# Tuning an antibody against a GNAT family acetyltransferase

The target is a GNAT family N-acetyltransferase from Oceanobacillus: MKVMPVKHATYEQLDDFLTRNDRIDKPLLFDKGFVVEIGGRIEASFILDELDSGGYWLKQLYITQSHAAKLPVLLETILQIARKQEAKIVYVHSHQPVVDILLESLDFQQEKNKQNIPEKSVTSGCWWSYHVS

The starting binder is an antibody Fv, with heavy and light variable domains: VH: EVKLVESEGGLVQPGSSMKFSCTASGFTFSYHKMAWVRQVPGKGLEWVANIRRNGDKTDYLDSLKSRFIISRDNAKNILYLQMSSLKSEDTATYYCARDGMARGMTYWGQGTTLTVSS VL: DIVMTQSQKFMSTSVGDRVSVTCKASQNVFNLFAWYQQKPGQSPKALIYSVDERESGVPDRFTGSGSGTDFTLTINNVQSEDLAYFCQQFINGKTTFGGGTKLEIK

Folding the sequences together gives this model.
């Protein structure tokens, strides 16, 4: 599993991935995104969006169905990247119960106080946080 | 190089107390959940306890939680296991381990032996 | 608690053989699963994490497979130092190990 900024991936790799996954929001991915190479092919992407307070919002985390089993390791790797970027905290928003189970198992805390979340206009689903430092 | 070094083991009588320490180096100790695992000679591995990075949550093997206390000192990079009311079945080698998120226990100490014998 | 079952406690084998060590979880562990090797007189060594990912420095003769509740460690070209293997689950902050499988080298 190799994680790299989108700018370090070849056009051929990106075109292959985006053609297979046409729902991905391209402008934000190309600005702040990362891609994940598994077995010589890009199979995942995510955005690590910096917040003013020194935290990050993990957005648009996607992994192909054939590699969904690697999601726990990918999340751990994302937290390591955030730590190297000197993040204090990483936020994740989840709409799916399976993702909630995984985040809890990886020691994320559910944010129950709406004043502590990075985007208050998002009213559905669950917010989770991990204190990286 | 990641390094975990358990304190010296011992021979104690049933009903006694014992405290192990584990000194960590080669990584940022406060970033990692830590665990104790024990092994009776010739037998399998048994998880004893783990403790979150800041010490705010601990989990124990149910049969041990009334007698064993895991703790940590992040300023000194030391993990502890306080054991009380020791029984002969507590005789084992005790390992300090770095308890990973998605990777399990990637780094282990060399172990320290507790013998509980009358 | 999640029970991890390694149904074979001992397996007879010879140097150069291919063996498969199995482990069954009592419920889905969402690939929060690892394999360990232990040699006599040594602490456990991490081999495989996330079911099929080899740790750094682990030879490719070790391969992990499976999903959900059923997991296999395949060892090709068994060597005289390949002695005991343990599986582990670590979902929800609590962890349990399988009882272990010891290779008896002929």
């Amino acid at each position: 599993m190799k994680v790299m900024p989108v700018k370090h991936a070849t056009y051929e790799q990106l075109d292959d991935f985006l053609t297979r996954n046409d729902r991905i929001d391209k402008p934000l991915l190309f600005d702040k995104g990362f891609v994940v190479e598994i077995g010589g092919r890009i199979e995942a992407s995510f955005i690590l969006d910096e917040l003013d307070s020194g935290g990050y919002w993990l957005k648009q985390l996607y992994i192909t169905q054939s590699h969904a089993a690697k999601l726990p390791v990918l999340l751990e790797t994302i937290l390591q990247i955030a730590r190297k970027q000197e993040a204090k905290i990483v936020y994740v928003h989840s709409h799916q119960p399976v993702v909630d189970i995984l985040l809890e198992s990886l020691d994320f805390q559910q944010e129950k106080n709406k004043q502590n979340i990075p985007e208050k206009s998002v009213t559905s689903g669950c917010w989770w946080s991990y204190h990286v430092s | 190089e990641v390094k975990l070094v358990e304190s010296e083991g011992g021979l104690v009588q049933p009903g006694s107390s014992m405290k192990f320490s584990c000194t960590a180096s080669g990584f940022t100790f406060s970033y990692h959940k830590m665990a104790w695992v024990r092994q009776v000679p010739g037998k399998g591995l048994e998880w004893v306890a783990n403790i979150r990075r800041n010490g705010d949550k601990t989990d124990y093997l149910d049969s041990l939680k009334s007698r064993f206390i895991i703790s940590r000192d992040n300023a000194k990079n030391i993990l502890y296991l306080q054991m009380s009311s020791l029984k002969s079945e507590d005789t084992a080698t005790y390992y300090c381990a770095r308890d990973g998120m998605a990777r399990g226990m990637t780094y282990w100490g060399q172990g320290t032996t507790l013998t509980v014998s009358s | 608690d999640i029970v991890m079952t390694q149904s074979q406690k001992f397996m007879s084998t010879s140097v150069g053989d291919r063996v498969s060590v199995t482990c069954k979880a009592s419920q889905n562990v969402f690939n929060l699963f690892a394999w360990y090797q232990q040699k006599p007189g040594q602490s456990p060594k991490a081999l495989i994490y996330s079911v099929d990912e080899r740790e750094s420095g682990v030879p490719d003769r070790f391969t992990g497979s499976g999903s959900g509740t059923d997991f296999t460690l395949t060892i090709n070209n068994v060597q005289s130092e390949d002695l005991a293997y343990f599986c582990q689950q670590f979902i929800n902050g609590k962890t349990t190990f399988g009882g272990g499988t010891k290779l008896e080298i002929k």

Binder residues carry the prefix H: for the heavy chain or L: for the light chain, and target residues have no prefix. Numbering runs sequentially along each chain, without an antibody numbering scheme.

The site is mostly helical. One stretch runs from A69 to R83 and another from V98 to L106, with loop residues D107 and Q109 and strand residues Y130 and H131 nearby. It mixes nonpolar side chains with charges of both signs. The starting antibody cannot be placed on the target with confidence. All structures and outcomes here are computed, and none has been confirmed by experiment.

## H:Y31→H

Should we expect H:Y31→H to leave binding intact, or change it? Leave it intact, according to the prediction. The mutation trades tyrosine in CDR-H1 for a smaller, more polar ring. Neither version settles into a reliable pose, so there are no contacts to compare, and the starting design stays.

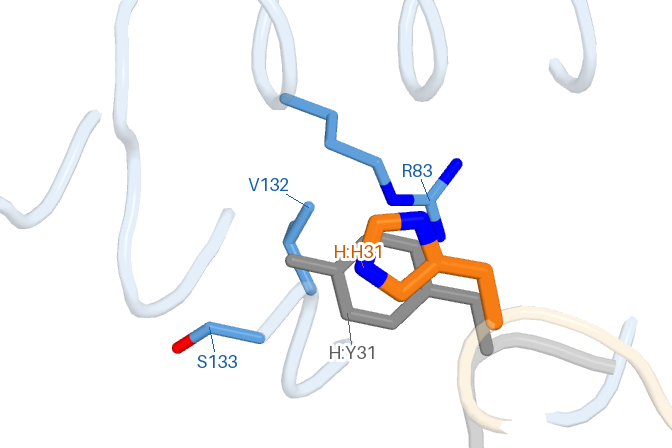
H:Y31→H, with the old side chain in gray, the new one in orange, and target residues R83, V132 and S133 in blue. These views use one predicted model apiece and draw its polar contacts as dashes; the discussion ignores those that don't recur across predictions.

## H:R103→K and L:L32→F

Is the pair H:R103→K and L:L32→F expected to enhance affinity or reduce it? It is expected to reduce it. Lysine keeps the positive charge in CDR-H3, while phenylalanine adds bulk to CDR-L1. With the antibody's placement still uncertain, no contact explains the decline and neither mutation can be singled out. Both are dropped.

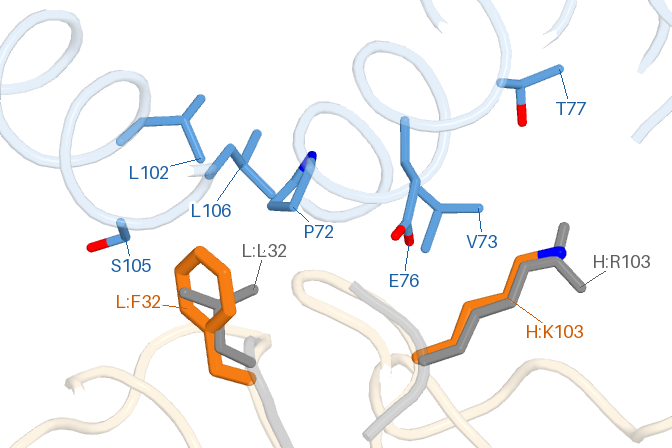
L:L32→F and H:R103→K, with target residues including P72, V73, E76 and L102.

## L:F30→L

How does L:F30→L change affinity for the target? It probably raises it, and by a large margin. The complex now has a credible pose, in which this CDR-L1 leucine rests against V98 and I101. Both old and new side chains are hydrophobic, so the difference may be shape: a branched leucine could fit these aliphatic helix residues more easily than a broad, flat ring. This mutant becomes the best design so far.

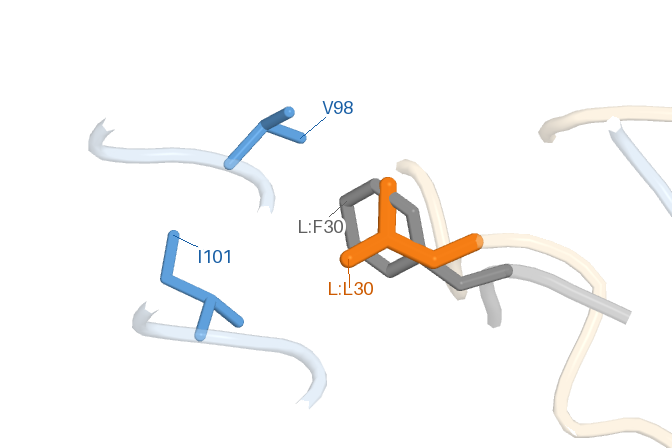
L:F30→L beside target residues V98 and I101.

## H:A102→E

Would you keep the H:A102→E mutant or drop it? Drop it, because predicted binding suffers badly. The CDR-H3 alanine nestles against P72, V73 and E76, and with glutamate in its place the whole pose becomes uncertain again. The likely trouble is that a spot suited to a methyl group must now hold a longer side chain, with a negative charge next to that of E76.

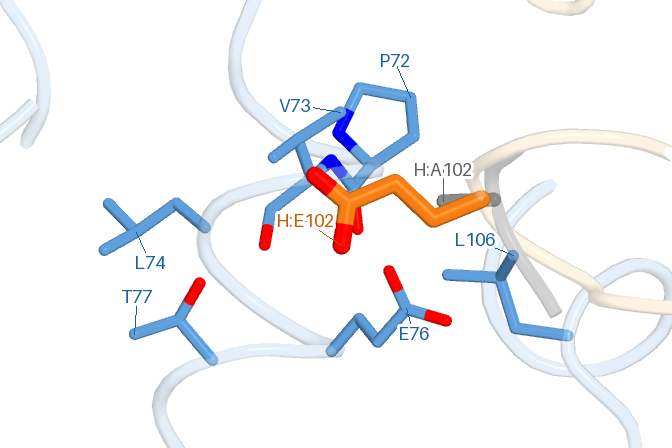
H:A102→E laid onto the earlier design's pose, with target residues including P72, V73 and E76.

## H:D56→N

Compared with the best design so far, does H:D56→N improve binding? No, predicted binding is on a par. Aspartate and asparagine both only graze Q109, which suggests that charge matters little at this CDR-H2 position. Elsewhere, H:K33 loses its packing against D107 at no evident cost. The mutation is set aside.

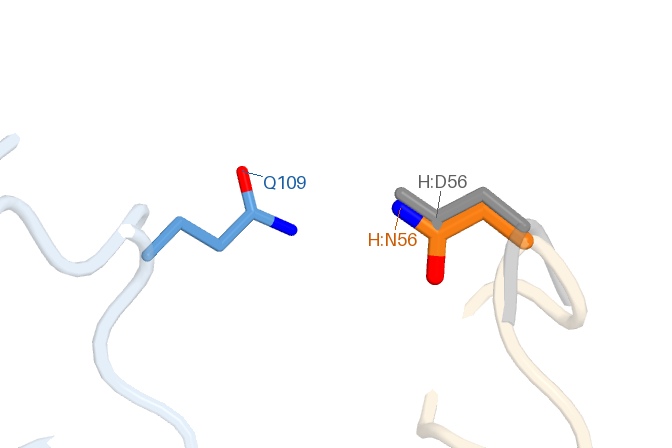
H:D56→N near target residue Q109.

## H:G100→L

Is H:G100→L best classed as affinity-enhancing, affinity-reducing or neutral? It is predicted to be affinity-reducing. Glycine makes no consistent target contact from this part of CDR-H3, and leucine merely brushes E76. The packing of H:K33 against D107 disappears, as does a close approach between the positive charges of H:R53 and R83.

These shifts do not clearly explain the decline. The loop may need glycine's small size or backbone freedom, and glycine stays.

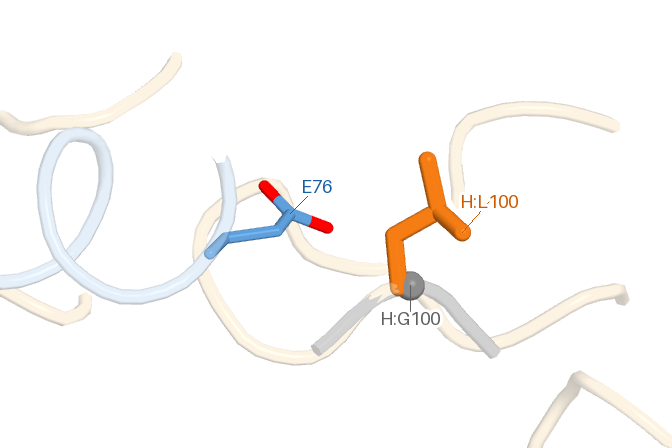
H:G100→L near target residue E76.

## H:R53→H

Should we expect H:R53→H to leave binding intact, or change it? Change it for the better, the prediction says. In CDR-H2, the arginine lies against Y130 and hydrogen bonds to it and to the backbone of H131 and V132, but it also holds a positive charge close to R83. Histidine, usually neutral, keeps those favorable contacts without the like-charge pairing, a plausible reason for the gain.

Its neighbors adjust too. H:R52 exchanges its salt bridge with D107 for a hydrogen bond to that residue's backbone and meets Q109, while H:M101 shifts from E76 and L79 to D107. The mutant is now the best design so far.

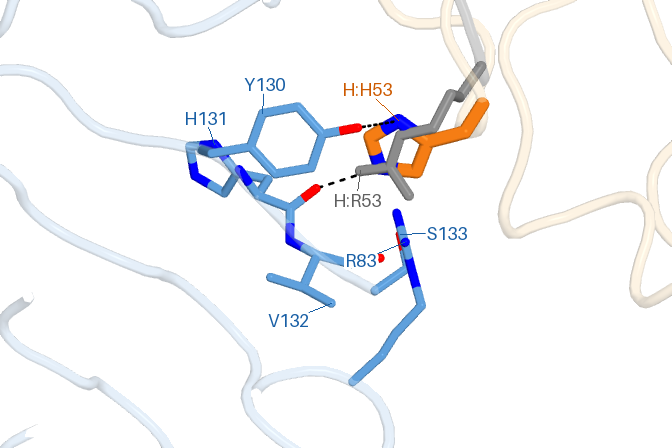
H:R53→H with target residues R83, Y130, H131, V132 and S133.

## L:L30→E

Is L:L30→E expected to enhance affinity or reduce it? It is expected to reduce it sharply. Leucine at this stage contacts V98, I101 and L102, whereas glutamate hardly reaches V98. A carboxylate is costly to strip of water, and these nonpolar residues offer it no partner, which probably explains the loss. A new contact between L:N31 and A69 does not compensate, so leucine stays.

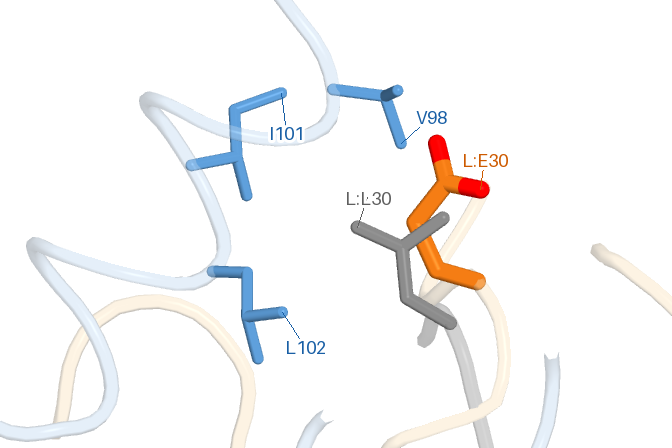
L:L30→E with target residues V98, I101 and L102.

## H:M101→L and L:N92→R

How do H:M101→L and L:N92→R together change affinity? They probably raise it. In CDR-H3, leucine retains methionine's contacts with L106 and D107 and adds E76 and Y130. In CDR-L3, arginine preserves the backbone hydrogen bond to S105, and its longer side chain lies along I101 and E104. H:R103 also gains a salt bridge with E76.

Both loops seem to fit the target more fully, though the credit cannot be divided between them. Both mutations join the best design so far.

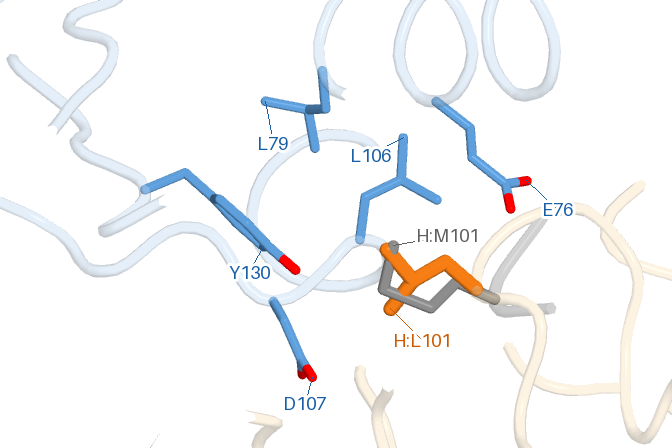
H:M101→L with target residues E76, L79, L106, D107 and Y130.

## H:K57→L and L:I91→L

Would you keep the mutant carrying H:K57→L and L:I91→L, or drop it? Either would do, since predicted binding hardly shifts. Neither lysine nor leucine at H:57 in CDR-H2 holds a lasting target contact. In CDR-L3, leucine meets I101 just as its isomer isoleucine does. L:L30 picks up contact with V98, to no clear benefit, and neither mutation is carried forward here.

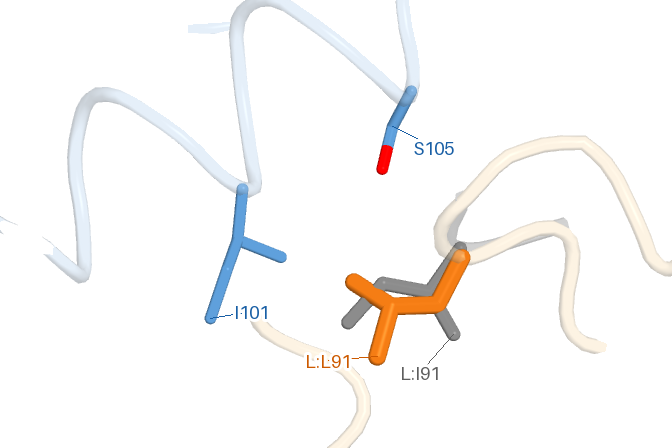
L:I91→L beside target residues I101 and S105.

## H:Y31→H in a new background

Compared with the best design so far, does H:Y31→H now improve binding? No, computed binding is again on a par. This time there is a pose to inspect, and both rings lean against R83, so histidine appears able to do tyrosine's job. H:L101 loses contact with Y130 without an apparent penalty. Tyrosine is retained.

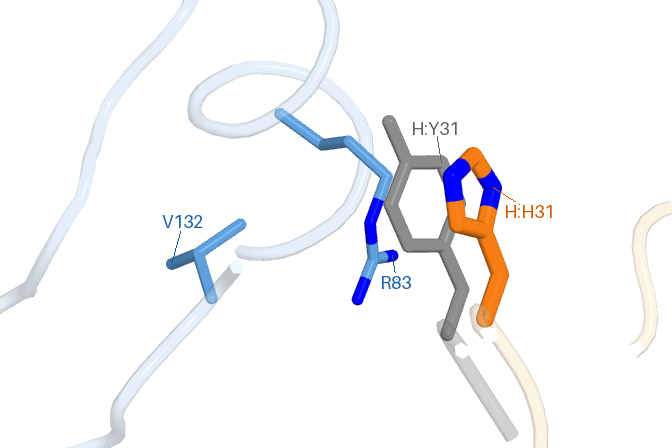
H:Y31→H with target residues R83 and V132.

## H:R103→I

Which category fits H:R103→I: enhancing, reducing or neutral? Neutral, in terms of predicted affinity. The salt bridge with E76 goes, and isoleucine only skims V73 and E76. Meanwhile H:L101 gains a backbone hydrogen bond to E76, and H:A102 stops packing against that residue.

The new bond may offset the losses, or the salt bridge may be worth little, as is common when charges are exposed to water. Arginine stays.

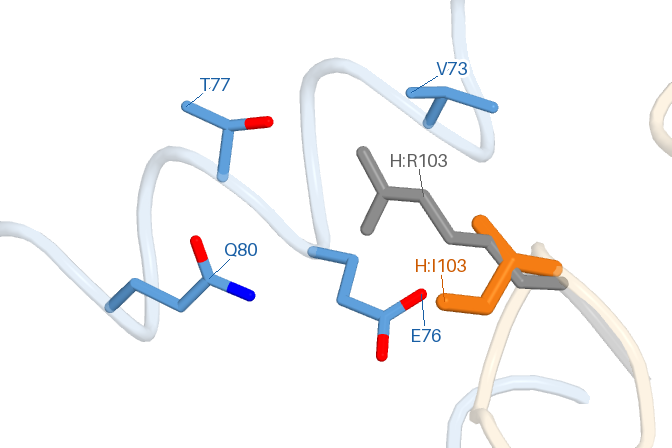
H:R103→I with target residues V73, E76, T77 and Q80.

## H:R103→G, L:L30→F and L:I91→L

Should we expect H:R103→G, L:L30→F and L:I91→L to leave binding intact, or change it? The predicted change is for the worse. Glycine gives up the E76 salt bridge, while both light-chain positions still touch I101. New hydrogen bonds, from the H:L101 backbone to E76 and from L:N31 to the A69 backbone, do not rescue the mutant.

Phenylalanine is a reasonable suspect, given how much replacing it helps in the starting design. Glycine could also loosen CDR-H3, and the contacts do not settle the matter. The mutant is dropped.

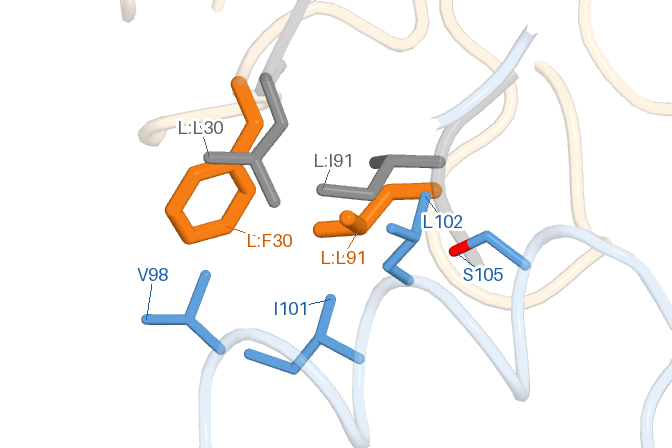
L:L30→F and L:I91→L with target residues V98, I101, L102 and S105.

## H:Y31→N, H:R52→K and L:I91→V

Is the combination of H:Y31→N, H:R52→K and L:I91→V expected to enhance affinity or reduce it? It is expected to do neither. Asparagine stays against R83 and adds a hydrogen bond to it. Lysine keeps contact with D107 and bonds to its backbone, but loses arginine's packing and hydrogen bond with Q109. The shorter valine makes only glancing contact with I101 and S105, and H:H53 gains a hydrogen bond to the V132 backbone. Small gains and losses may cancel, and the best design so far is unchanged.

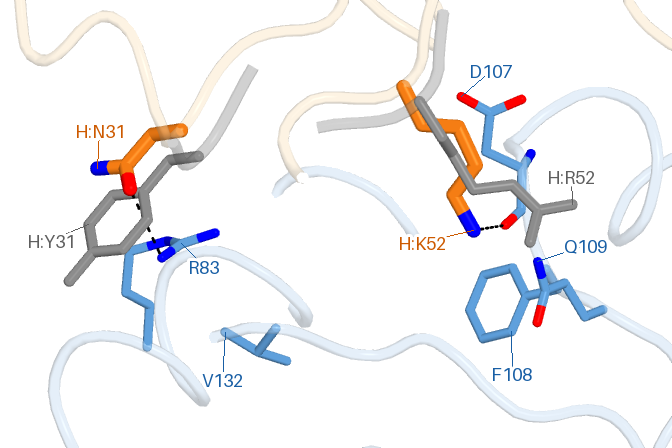
H:R52→K and H:Y31→N with target residues including R83, D107 and Q109.

## H:D56→N, L:S50→N and L:I91→L

How do H:D56→N, L:S50→N and L:I91→L change affinity? Together, they probably raise it. In CDR-L2, serine scarcely reaches V73, whereas asparagine sits against it and hydrogen bonds to the A69 backbone. H:N56 still only grazes Q109, and L:L91 keeps the I101 contact. Elsewhere, L:D52 forms a salt bridge with K70, L:L30 meets V98, and the H:L101 backbone bonds to E76.

L:S50→N is the likeliest contributor, since the other two mutations also appear in neutral mutants, but it is never tested alone. All three enter the best design so far.

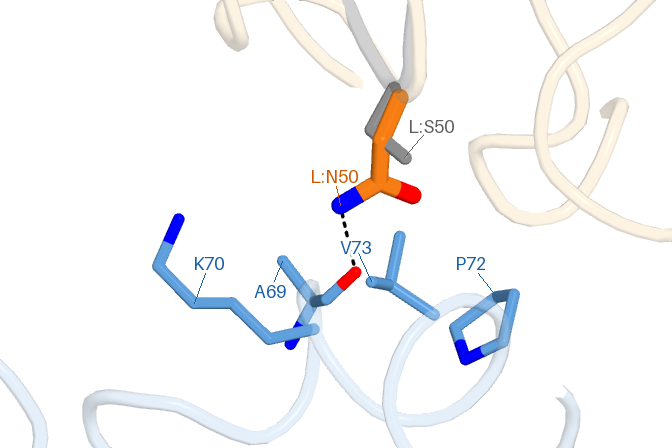
L:S50→N with target residues A69, K70, P72 and V73.

## H:K57→I and L:L91→I

Would you keep the mutant with H:K57→I and L:L91→I, or drop it? It makes little difference to predicted binding. Isoleucine at H:57 reaches Q109, where lysine has no stable contact, and either isomer at L:91 meets I101. H:H53 and H:N54 gain hydrogen bonds to the backbone of V132 and S133, respectively. Against that, the H:L101 backbone bond to E76 and the L:D52 salt bridge with K70 are lost. The exchange appears roughly even, and neither mutation is adopted.

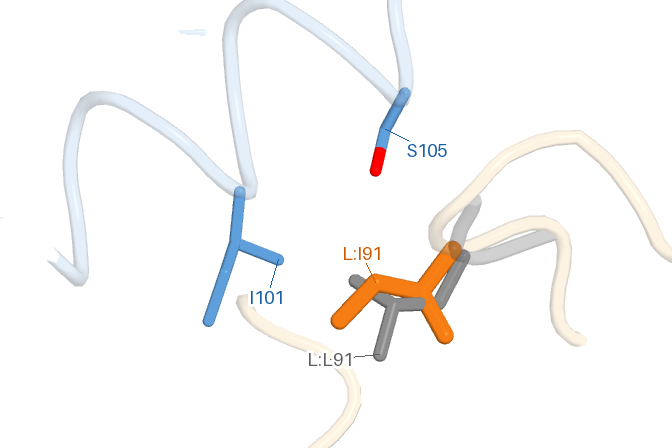
L:L91→I beside target residues I101 and S105.

## The resulting design

The best design overall carries H:R53→H, H:D56→N, H:M101→L, L:F30→L, L:S50→N, L:I91→L and L:N92→R. It has a confidently modelled interface and is predicted to bind far better than the starting antibody.

Its sequence is: VH: EVKLVESEGGLVQPGSSMKFSCTASGFTFSYHKMAWVRQVPGKGLEWVANIRHNGNKTDYLDSLKSRFIISRDNAKNILYLQMSSLKSEDTATYYCARDGLARGMTYWGQGTTLTVSS VL: DIVMTQSQKFMSTSVGDRVSVTCKASQNVLNLFAWYQQKPGQSPKALIYNVDERESGVPDRFTGSGSGTDFTLTINNVQSEDLAYFCQQFLRGKTTFGGGTKLEIK

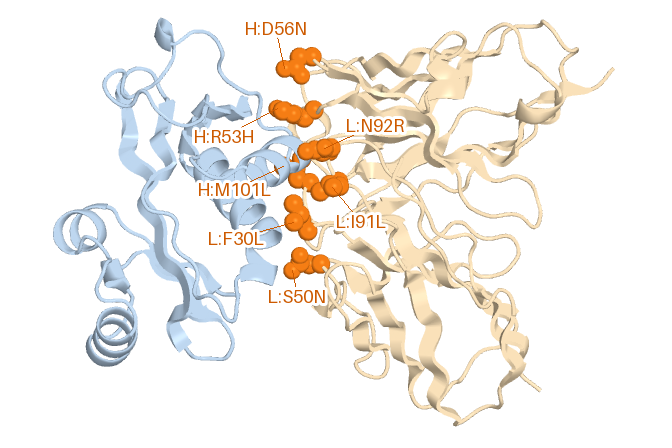
The whole final complex, with the target in pale blue, the binder in pale orange, and side chains that differ from the start as orange spheres.

## What this target wants from a binder

The predictions favor aliphatic side chains against the helix bearing V98, I101 and L102. Leucine at L:30 is the clearest case, doing far better than phenylalanine or glutamate. L:L32 covers P72 and L102, and L:91 accepts either leucine or isoleucine against I101.

In CDR-H3, they favor keeping glycine at H:100 and a small alanine at H:102, against P72, V73 and E76. Between them, H:L101 spans E76, L106, D107 and Y130. That leucine is favored jointly with L:R92, which in the final model lies against I101, pairs with E104 and bonds through its backbone to S105.

The favored polar contacts include histidine at H:53, which bonds to Y130 and the H131 backbone without setting a full positive charge beside R83. Asparagine at L:50 reaches A69 and V73, though its support comes only from a combination. In the final model, H:K33 and H:R52 pair with D107, and L:D52 and L:E53 pair with K70. Not every salt bridge looks essential, since isoleucine can replace H:R103 with little predicted change. H:31, H:56 and H:57 also tolerate the substitutions tried.

Above all, the predictions argue against an acid or a bulky ring at L:30, a long acidic side chain at H:102, added bulk at H:100, and a positive charge at H:53 next to the target's R83.